The target was the WYL domain-containing protein from Psychrobacter sanguinis.

Target sequence: MILRLKINHIAAQHLTERPLSNDQTLEKLDEKNLLLTATVMNTVRLEDWLISMSHMSEVLEPVKLREMIIDRLTDGLNQYTK

Starting nanobody, numbered sequentially along the chain: EVQLVESGGGLVQAGDSLRLSCTASGRGYFPVYMAWFRQAPGKEREFVSVINRLLGTTDYADSVRGRFSISADSAKNTVYLQMNSLKPEDTAVYYCAVTNRIGLIDVRDPSEYTHWGQGTQVTVSS

Structure prediction before any mutation:
């Protein structure tokens, strides 16, 4: 699948050292945000990584992955607010 | 489209200094690696220097280490090559090269770079 991930510069530095794929590229979105594009497999490891980086990133595509991340983050927040 | 504008070449005497610059322009383009290569007449294109703009790390060919310095201006997508203690052997066309890939296998390999400048001539007379 093609992942499109909105990230800050700190997350981009992490991806330089530990890339998600060999084809990952960056574009500038605005003053604070970059767009990462990468071809990846949808694995539990990828999903866990996306959750771990969720304070510095936003999944834009695929939409199904974005929705699953939102659901996991909602469940995670509920652990702390209840 | 991505466009590279190089400047700063010229004719100088041995021992002189020159500063090259290269600006990458293009809507939304973020050059992660910005590098300089050079090619003397009848020779293969060779690596000179590179900067990683995310990490700030640099690399240099052994022939220029200690004499040349690479730096970048993140606000302008501009890379500079400060060339000190120039020698006749430094005579070449200098090319700016860039890529927005963030995981290169070999930063010194010209095939890693997706966009190239037209080149600027540097001539060092003895």
């Amino acid at each position: 699948m093609i992942l499109r991930l909105k990230i800050n510069h700190i997350a981009a530095q992490h991806l330089t050292e530990r890339p998600l794929s060999n084809d990952q590229t960056l574009e500038k979105l605005d003053e604070k945000n970059l767009l990462l594009t990468a071809t990846v497999m949808n694995t539990v490891r990828l999903e866990d990584w996306l959750i771990s980086m969720s304070h510095m990133s936003e999944v834009l595509e695929p939409v199904k992955l974005r929705e699953m991340i939102i659901d996991r983050l909602t469940d995670g927040l509920n652990q702390y607010t209840k | 489209e991505v466009q590279l504008v190089e400047s700063g070449g010229g004719l100088v005497q041995a021992g002189d200094s020159l500063r090259l610059s290269c600006t990458a322009s293009g809507r939304g383009y973020f050059p992660v690696y910005m590098a300089w290569f050079r090619q003397a007449p009848g020779k293969e294109r060779e690596f000179v220097s590179v900067i990683n703009r995310l990490l700030g790390t640099t690399d240099y060919a052994d022939s220029v280490r200690g004499r040349f310095s690479i730096s970048a201006d993140s606000a302008k997508n501009t890379v500079y090559l400060q060339m000190n203690s120039l020698k006749p052997e430094d005579t070449a066309v200098y090319y700016c090269a860039v890529t927005n890939r963030i995981g290169l296998i070999d930063v010194r390999d010209p095939s890693e770079y997706t966009h190239w400048g037209q080149g600027t001539q540097v001539t060092v007379s003895s």

All structures and outcomes here were computed, and none was checked by experiment.

In silico, the first swap, I102P, sharply lowered affinity for the target. In the starting design, Ile102 of the binder's CDR3 packed against the target's Leu15, Gln24 and Leu26. With proline there, the nanobody had no reliable placement. Proline reaches less far and constrains the backbone, so it probably both underfilled this largely hydrophobic patch and distorted the loop. The starting design remained the incumbent.

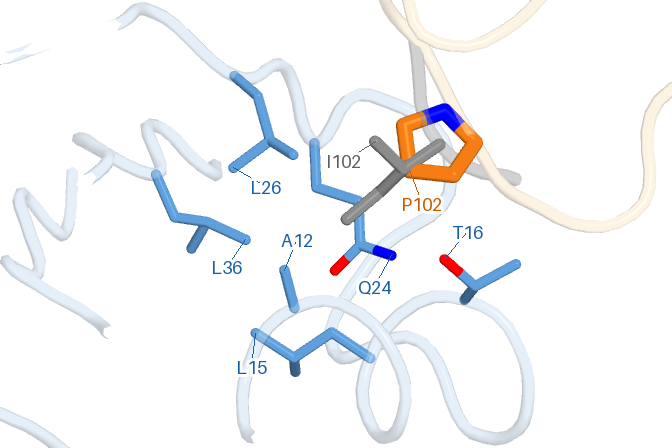
I102P laid onto the earlier pose near target Leu15, Gln24 and Leu26, with the old side chain gray, the new one orange and target residues blue. Only one of the repeated predictions is pictured each time, with dashes for its possible hydrogen bonds; the text follows the consensus of the predictions, so the two can differ.

Adding Y33G to the binder was predicted to make binding much weaker. Tyr33, in CDR1, only grazed the target's Thr16, yet without it no convincing complex formed. So small a contact does not explain the loss. The ring may have supported the binder's own loops, and the swap was dropped.

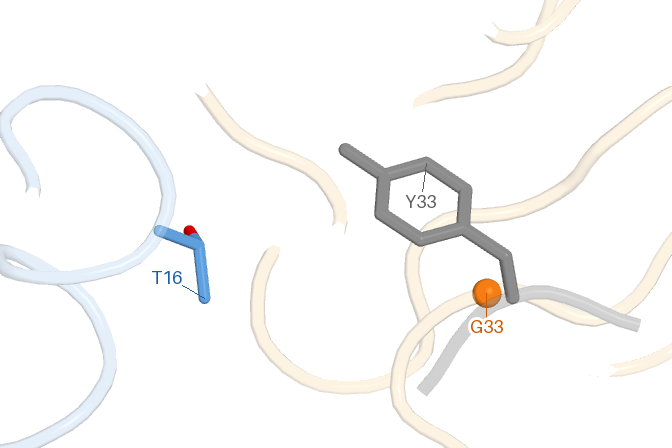
Y33G beside target Thr16.

When F30Q/N100H was applied, modelled contact with the target weakened greatly. The binder's Phe30, in CDR1, had lain against target Leu26, Glu27 and Leu34. Its Asn100, in CDR3, had rested on Thr25 and hydrogen-bonded to the backbone of Leu26, including a main-chain to main-chain bond. The variant's position was uncertain, and since both swaps disturbed the grip on the same target strand, the blame could not be divided.

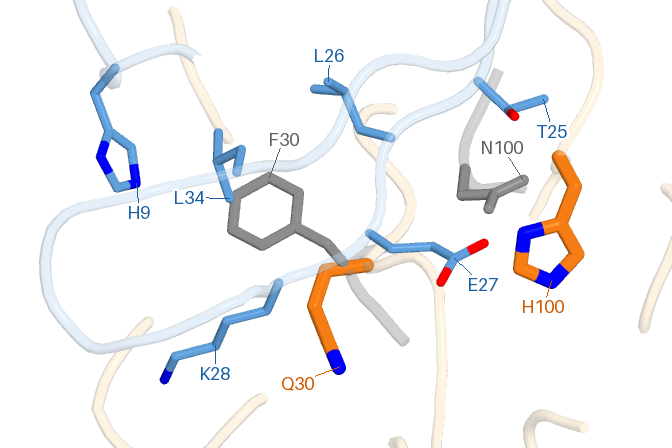
F30Q/N100H overlaid on the earlier pose, with target Thr25, Leu26, Glu27 and Leu34.

N100Q alone brought a steep fall in computed affinity, and the model could no longer dock the binder with assurance. Glutamine keeps the amide of asparagine but carries it one methylene farther out. The bonding between the binder's Asn100 and the backbone of target Leu26 therefore seemed to depend on reach as well as chemistry.

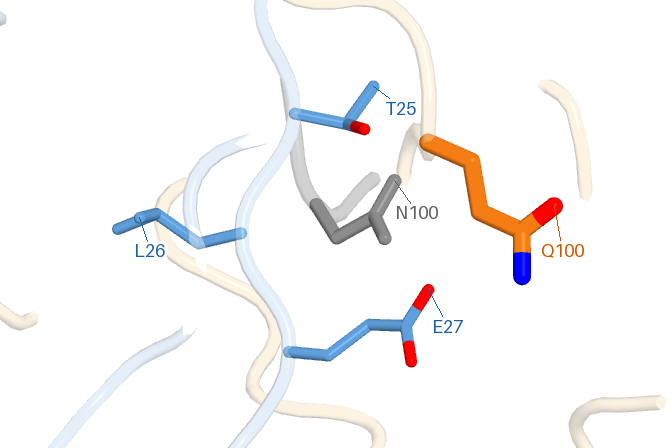
N100Q superposed on the earlier pose, next to target Thr25, Leu26 and Glu27.

With F30K added, binding was expected to be far weaker. The binder's phenyl ring had covered target Leu26 and Leu34 along with Glu27. Lysine might in principle have paired with that glutamate, but no stable arrangement emerged. A flexible, charged chain was presumably a poor substitute for a flat, nonpolar face against the leucines.

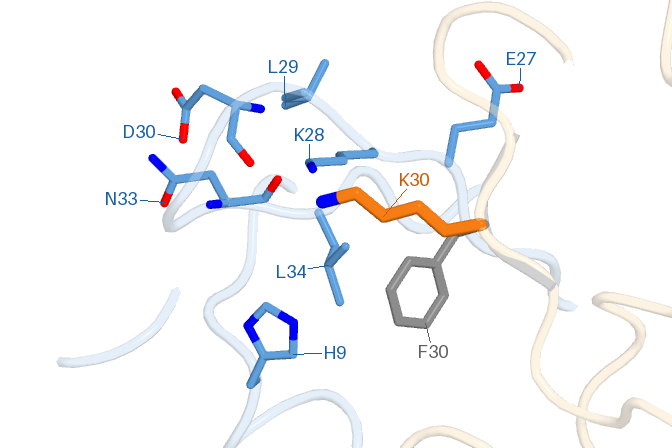
F30K placed on the earlier pose, among target residues including Glu27, Lys28 and Leu34.

Applying G28V weakened the predicted interaction severely. Gly28, in the binder's CDR1, had made a main-chain hydrogen bond with the main chain of target Lys28, and the valine variant found no dependable binding position. Glycine permits close approach and backbone angles that a β-branched residue resists, and either could have mattered here.

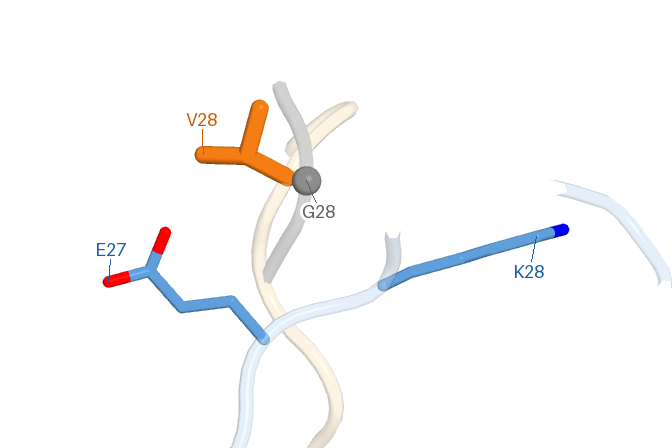
G28V near target Glu27 and Lys28.

In silico, L54P cut affinity heavily. Leu54, in the binder's CDR2, had packed on target Ala12 and Leu26 while its backbone hydrogen-bonded to Gln13, on the target's helix. The proline variant could not be placed with confidence. Proline has no amide hydrogen and restricts the turn, so it likely spoiled the backbone's fit against that helix.

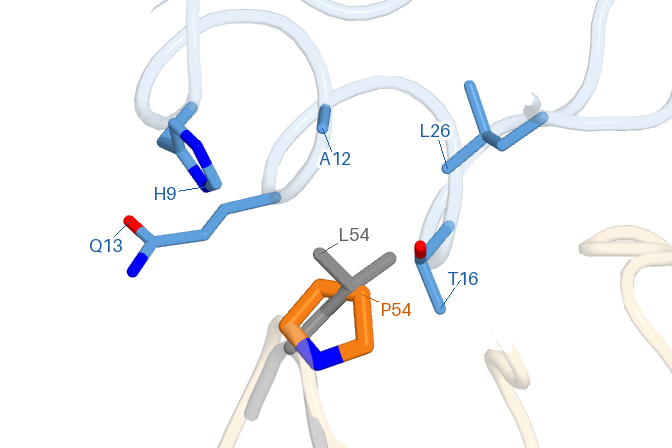
L54P with target His9, Ala12, Gln13, Thr16 and Leu26.

Adding Y33A was predicted to make binding weaker, though less drastically than glycine had. Again the binder gave up only a glancing touch on target Thr16, and again the complex was poorly defined. Alanine may have steadied the backbone better than glycine, but a methyl group apparently could not do the structural work of the ring.

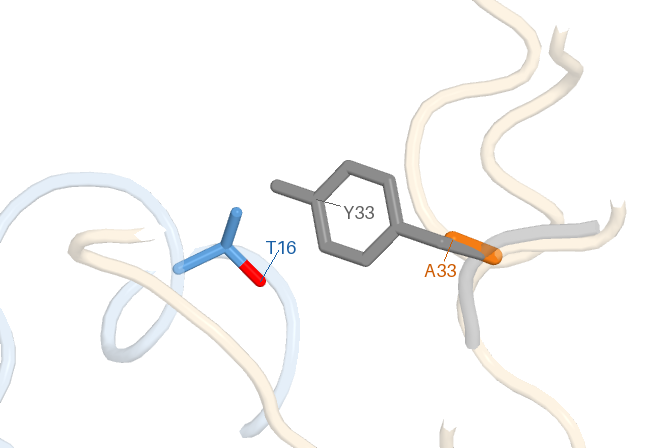
Y33A alongside target Thr16.

When F30N/L54T was applied, computed contact with the target deteriorated badly, leaving no trustworthy pose. Both swaps put small polar groups where the binder had been hydrophobic, Phe30 against target Leu26 and Leu34, and Leu54 against Ala12 and Leu26. Lost nonpolar packing was a plausible cause, though neither swap was tested separately. The starting design was still the incumbent.

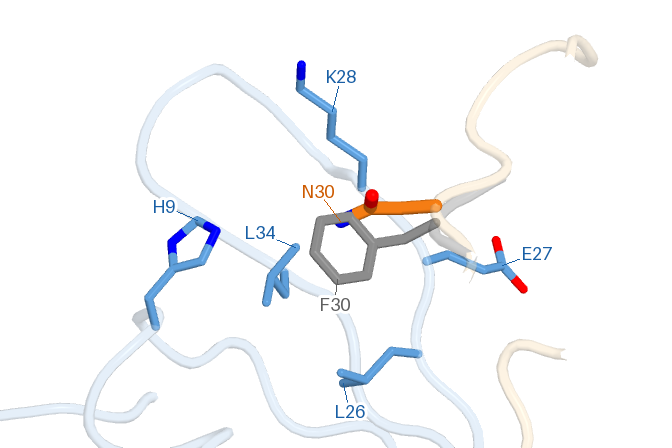
F30N set onto the earlier pose, facing target Leu26, Glu27 and Leu34.

I102L raised the predicted affinity. The binder's Leu102 kept the contacts of isoleucine with target Leu15, Gln24 and Leu26, reached Thr16 as well, and formed a main-chain to main-chain hydrogen bond with Gln24. Moving the branch one carbon outward seemed to let the side chain settle into the patch while the backbone drew up to the target. This design became the incumbent.

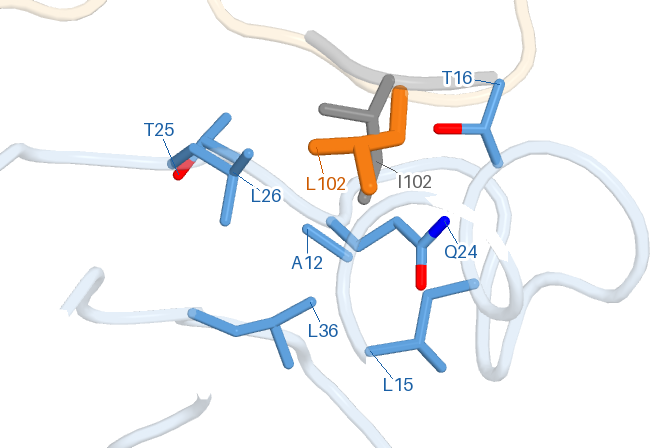
I102L amid target residues including Leu15, Thr16, Gln24 and Leu26.

Adding L54V to that design made modelled binding tighter. The binder's Val54 gave up target Leu26 but packed on Ala12 and Gln13, and its backbone now hydrogen-bonded to His9 as well as Gln13. Over in CDR3, the backbone of Leu102 gained a further bond to target Gln24. A shorter, still nonpolar side chain may have let CDR2 sit more snugly on the helix. The new incumbent carried I102L and L54V.

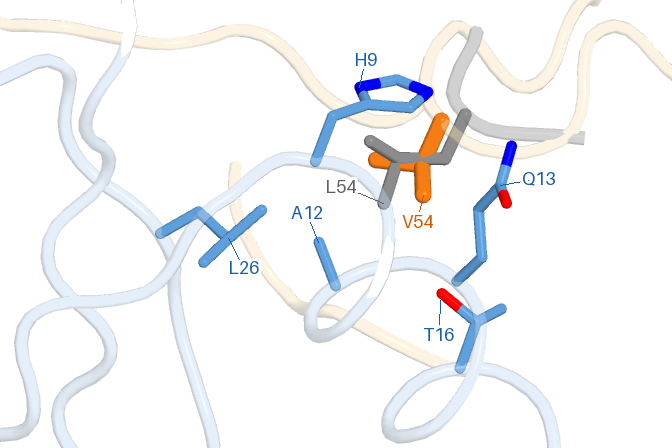
L54V against target His9, Ala12 and Gln13, with Thr16 and Leu26 also drawn.

When G28T/V54H was applied, the predicted interaction became much weaker and the binder's position was left unresolved. Threonine put a branched side chain where Gly28 had met the backbone of target Lys28. Histidine put a larger, polar ring where Val54 had fitted against target Ala12 and Gln13. Either could have been enough, and the pair was discarded.

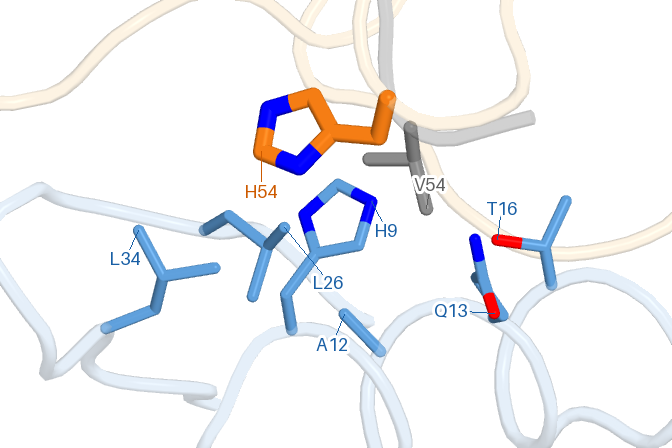
V54H laid over the earlier pose, near target His9, Ala12 and Gln13.

In silico, G28P lowered affinity by a wide margin, with no credible complex to replace the one in which the binder's Gly28 bonded to target Lys28. Proline removes both the amide hydrogen and the freedom of glycine. Taken with the valine and threonine variants, this suggested that the contact needed a flexible backbone with no side chain in the way.

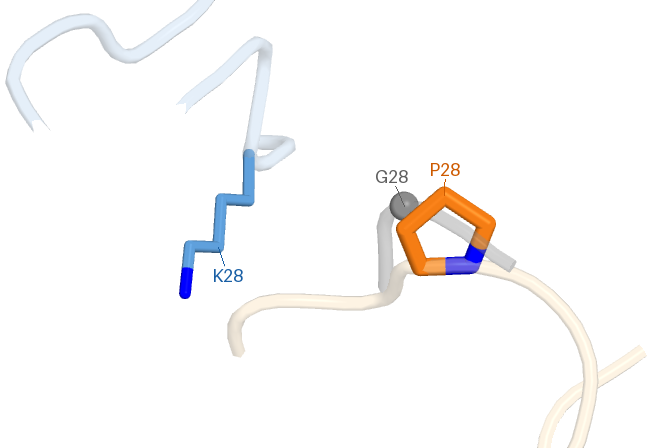
G28P superposed on the earlier pose beside target Lys28.

Adding N100H by itself was expected to weaken binding greatly. The binder's Asn100 had still been packing on target Thr25 and bonding to the Leu26 backbone, and the histidine variant did not settle anywhere convincingly. Histidine can form hydrogen bonds, but like glutamine it is bigger than asparagine and probably could not match its geometry along the strand.

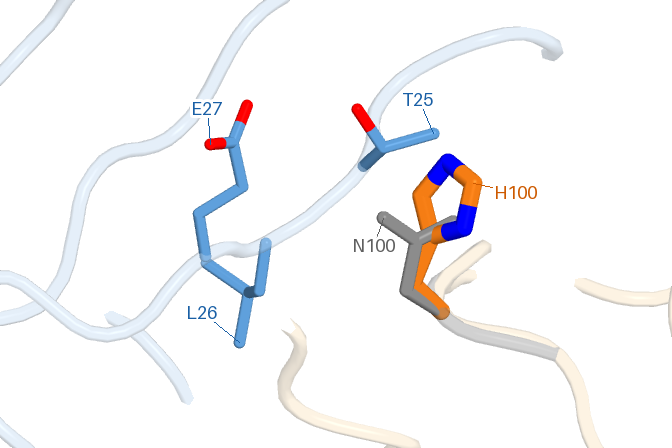
N100H overlaid on the earlier pose, with target Thr25, Leu26 and Glu27.

With F30W/Y33K applied, modelled contact with the target fell away steeply and no reliable docking remained. Tryptophan kept the binder's position 30 aromatic but enlarged the ring that had lain on target Leu26, Glu27 and Leu34. Lysine replaced Tyr33, near target Thr16. Because losing that tyrosine had already been costly twice, the round said little about tryptophan itself.

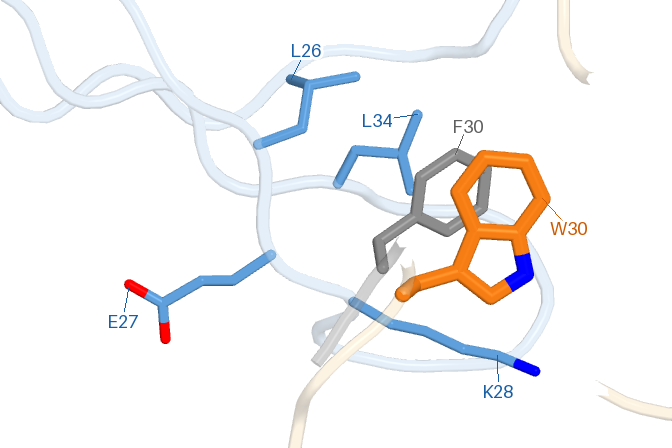
F30W placed on the earlier pose by target Leu26, Glu27, Lys28 and Leu34.

F30L/L55M produced a large drop in computed affinity. The binder's Phe30 had packed on the target's strands, and Leu55, in CDR2, on Gln13 and Thr16 of the helix. Both replacements were hydrophobic, yet the variant had no well-defined binding mode. Shape evidently counted at one or both positions, but the round could not say which.

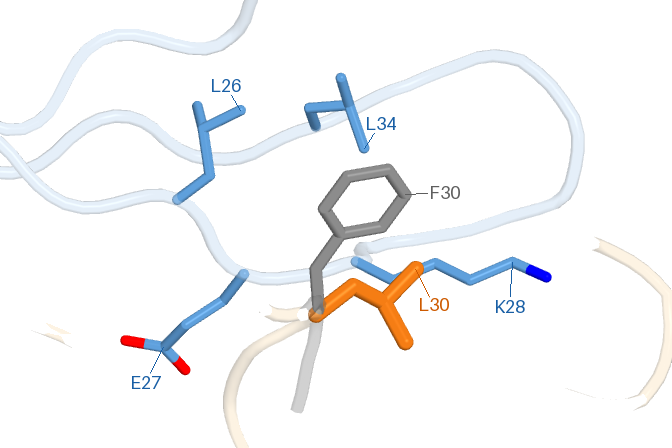
F30L set onto the earlier pose, opposite target Leu26, Glu27, Lys28 and Leu34.

Adding G103N/D106N, both in CDR3, was predicted to make binding tighter. The binder's Gly103 had only brushed target Thr16, whereas Asn103 hydrogen-bonded to the Thr16 backbone and to Gln24, and packed on Pro19. Position 106 had no lasting target contact before or after. Elsewhere, the binder's Phe30 picked up target Lys28, while Leu102 lost its extra bond to Gln24 but kept the main-chain pairing. The new contacts pointed to Asn103, whose amide suited this polar edge, although removing the charge at 106 may also have helped. Both swaps joined the incumbent.

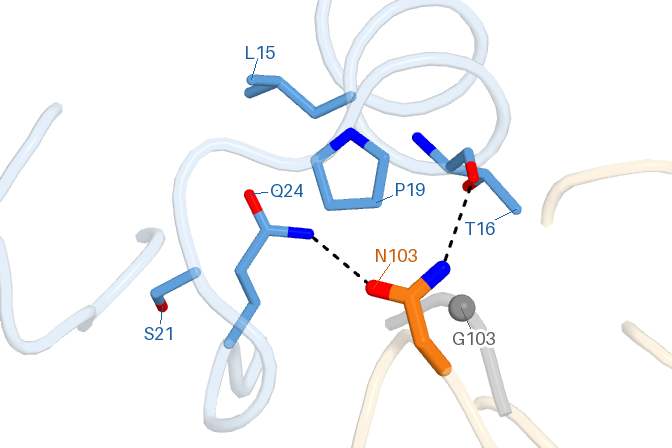
G103N among target Leu15, Thr16, Pro19, Ser21 and Gln24.

When L102K was applied, predicted contact with the target weakened drastically. The binder's Leu102 had been seated among target Leu15, Thr16, Gln24 and Leu26, and with lysine the complex could not be modelled with any certainty. Burying a charge between the target's leucines was probably too expensive, so the incumbent stood.

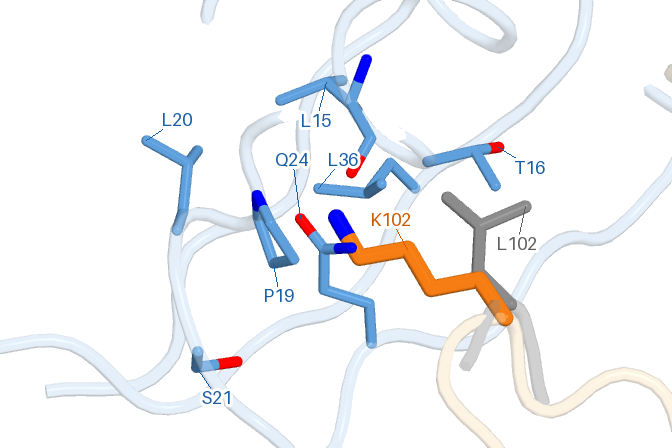
L102K laid onto the earlier pose, near target residues including Leu15, Thr16 and Gln24.

The best design overall carried L54V/I102L/G103N/D106N. It was predicted to bind far better than the starting nanobody, and its interface was modelled with confidence.

Final sequence: EVQLVESGGGLVQAGDSLRLSCTASGRGYFPVYMAWFRQAPGKEREFVSVINRVLGTTDYADSVRGRFSISADSAKNTVYLQMNSLKPEDTAVYYCAVTNRLNLINVRDPSEYTHWGQGTQVTVSS

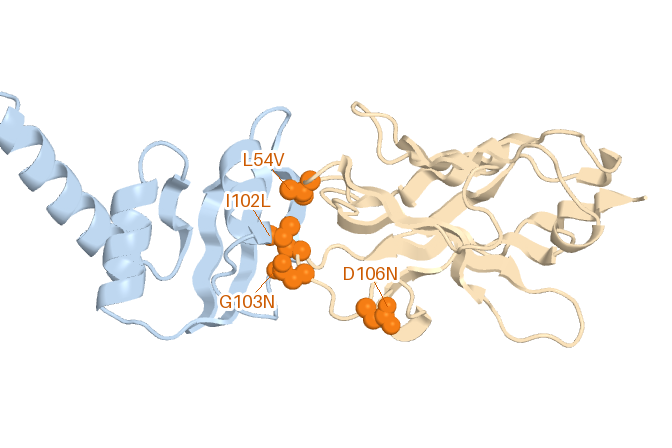
The whole final complex, with the target pale blue, the binder pale orange and the side chains that differ from the start as orange spheres.

The predictions favored a binder that laid well-shaped nonpolar side chains around the target's Leu26 and secured them with backbone hydrogen bonds. In CDR3, that meant leucine at 102, against target Leu15 and Leu26, and asparagine at 100, sized to bond with the Leu26 backbone. Asparagine at 103 bridged target Thr16 and Gln24, though it was only tested together with Asn106. The binder's Arg101, never varied, bonded to the backbone of target Asn22.

In CDR1, the models preferred glycine at 28 for the backbone pairing with target Lys28, phenylalanine at 30 over Leu26 and Leu34, and tyrosine at 33 despite its slight contact. The binder's Val32, also never varied, added packing on target Leu26. In CDR2, they favored a compact hydrophobic valine at 54 against the target's helix, with Leu55 retained beside it on Gln13 and Thr16.

The changes they disfavored in the binder were proline at 28, 54 or 102, lysine at 30 or 102, larger residues at 28 or 100, and small ones at 33. The predicted gains came from modest reshaping of hydrophobic side chains and, most likely, from a new polar contact at the rim of the site.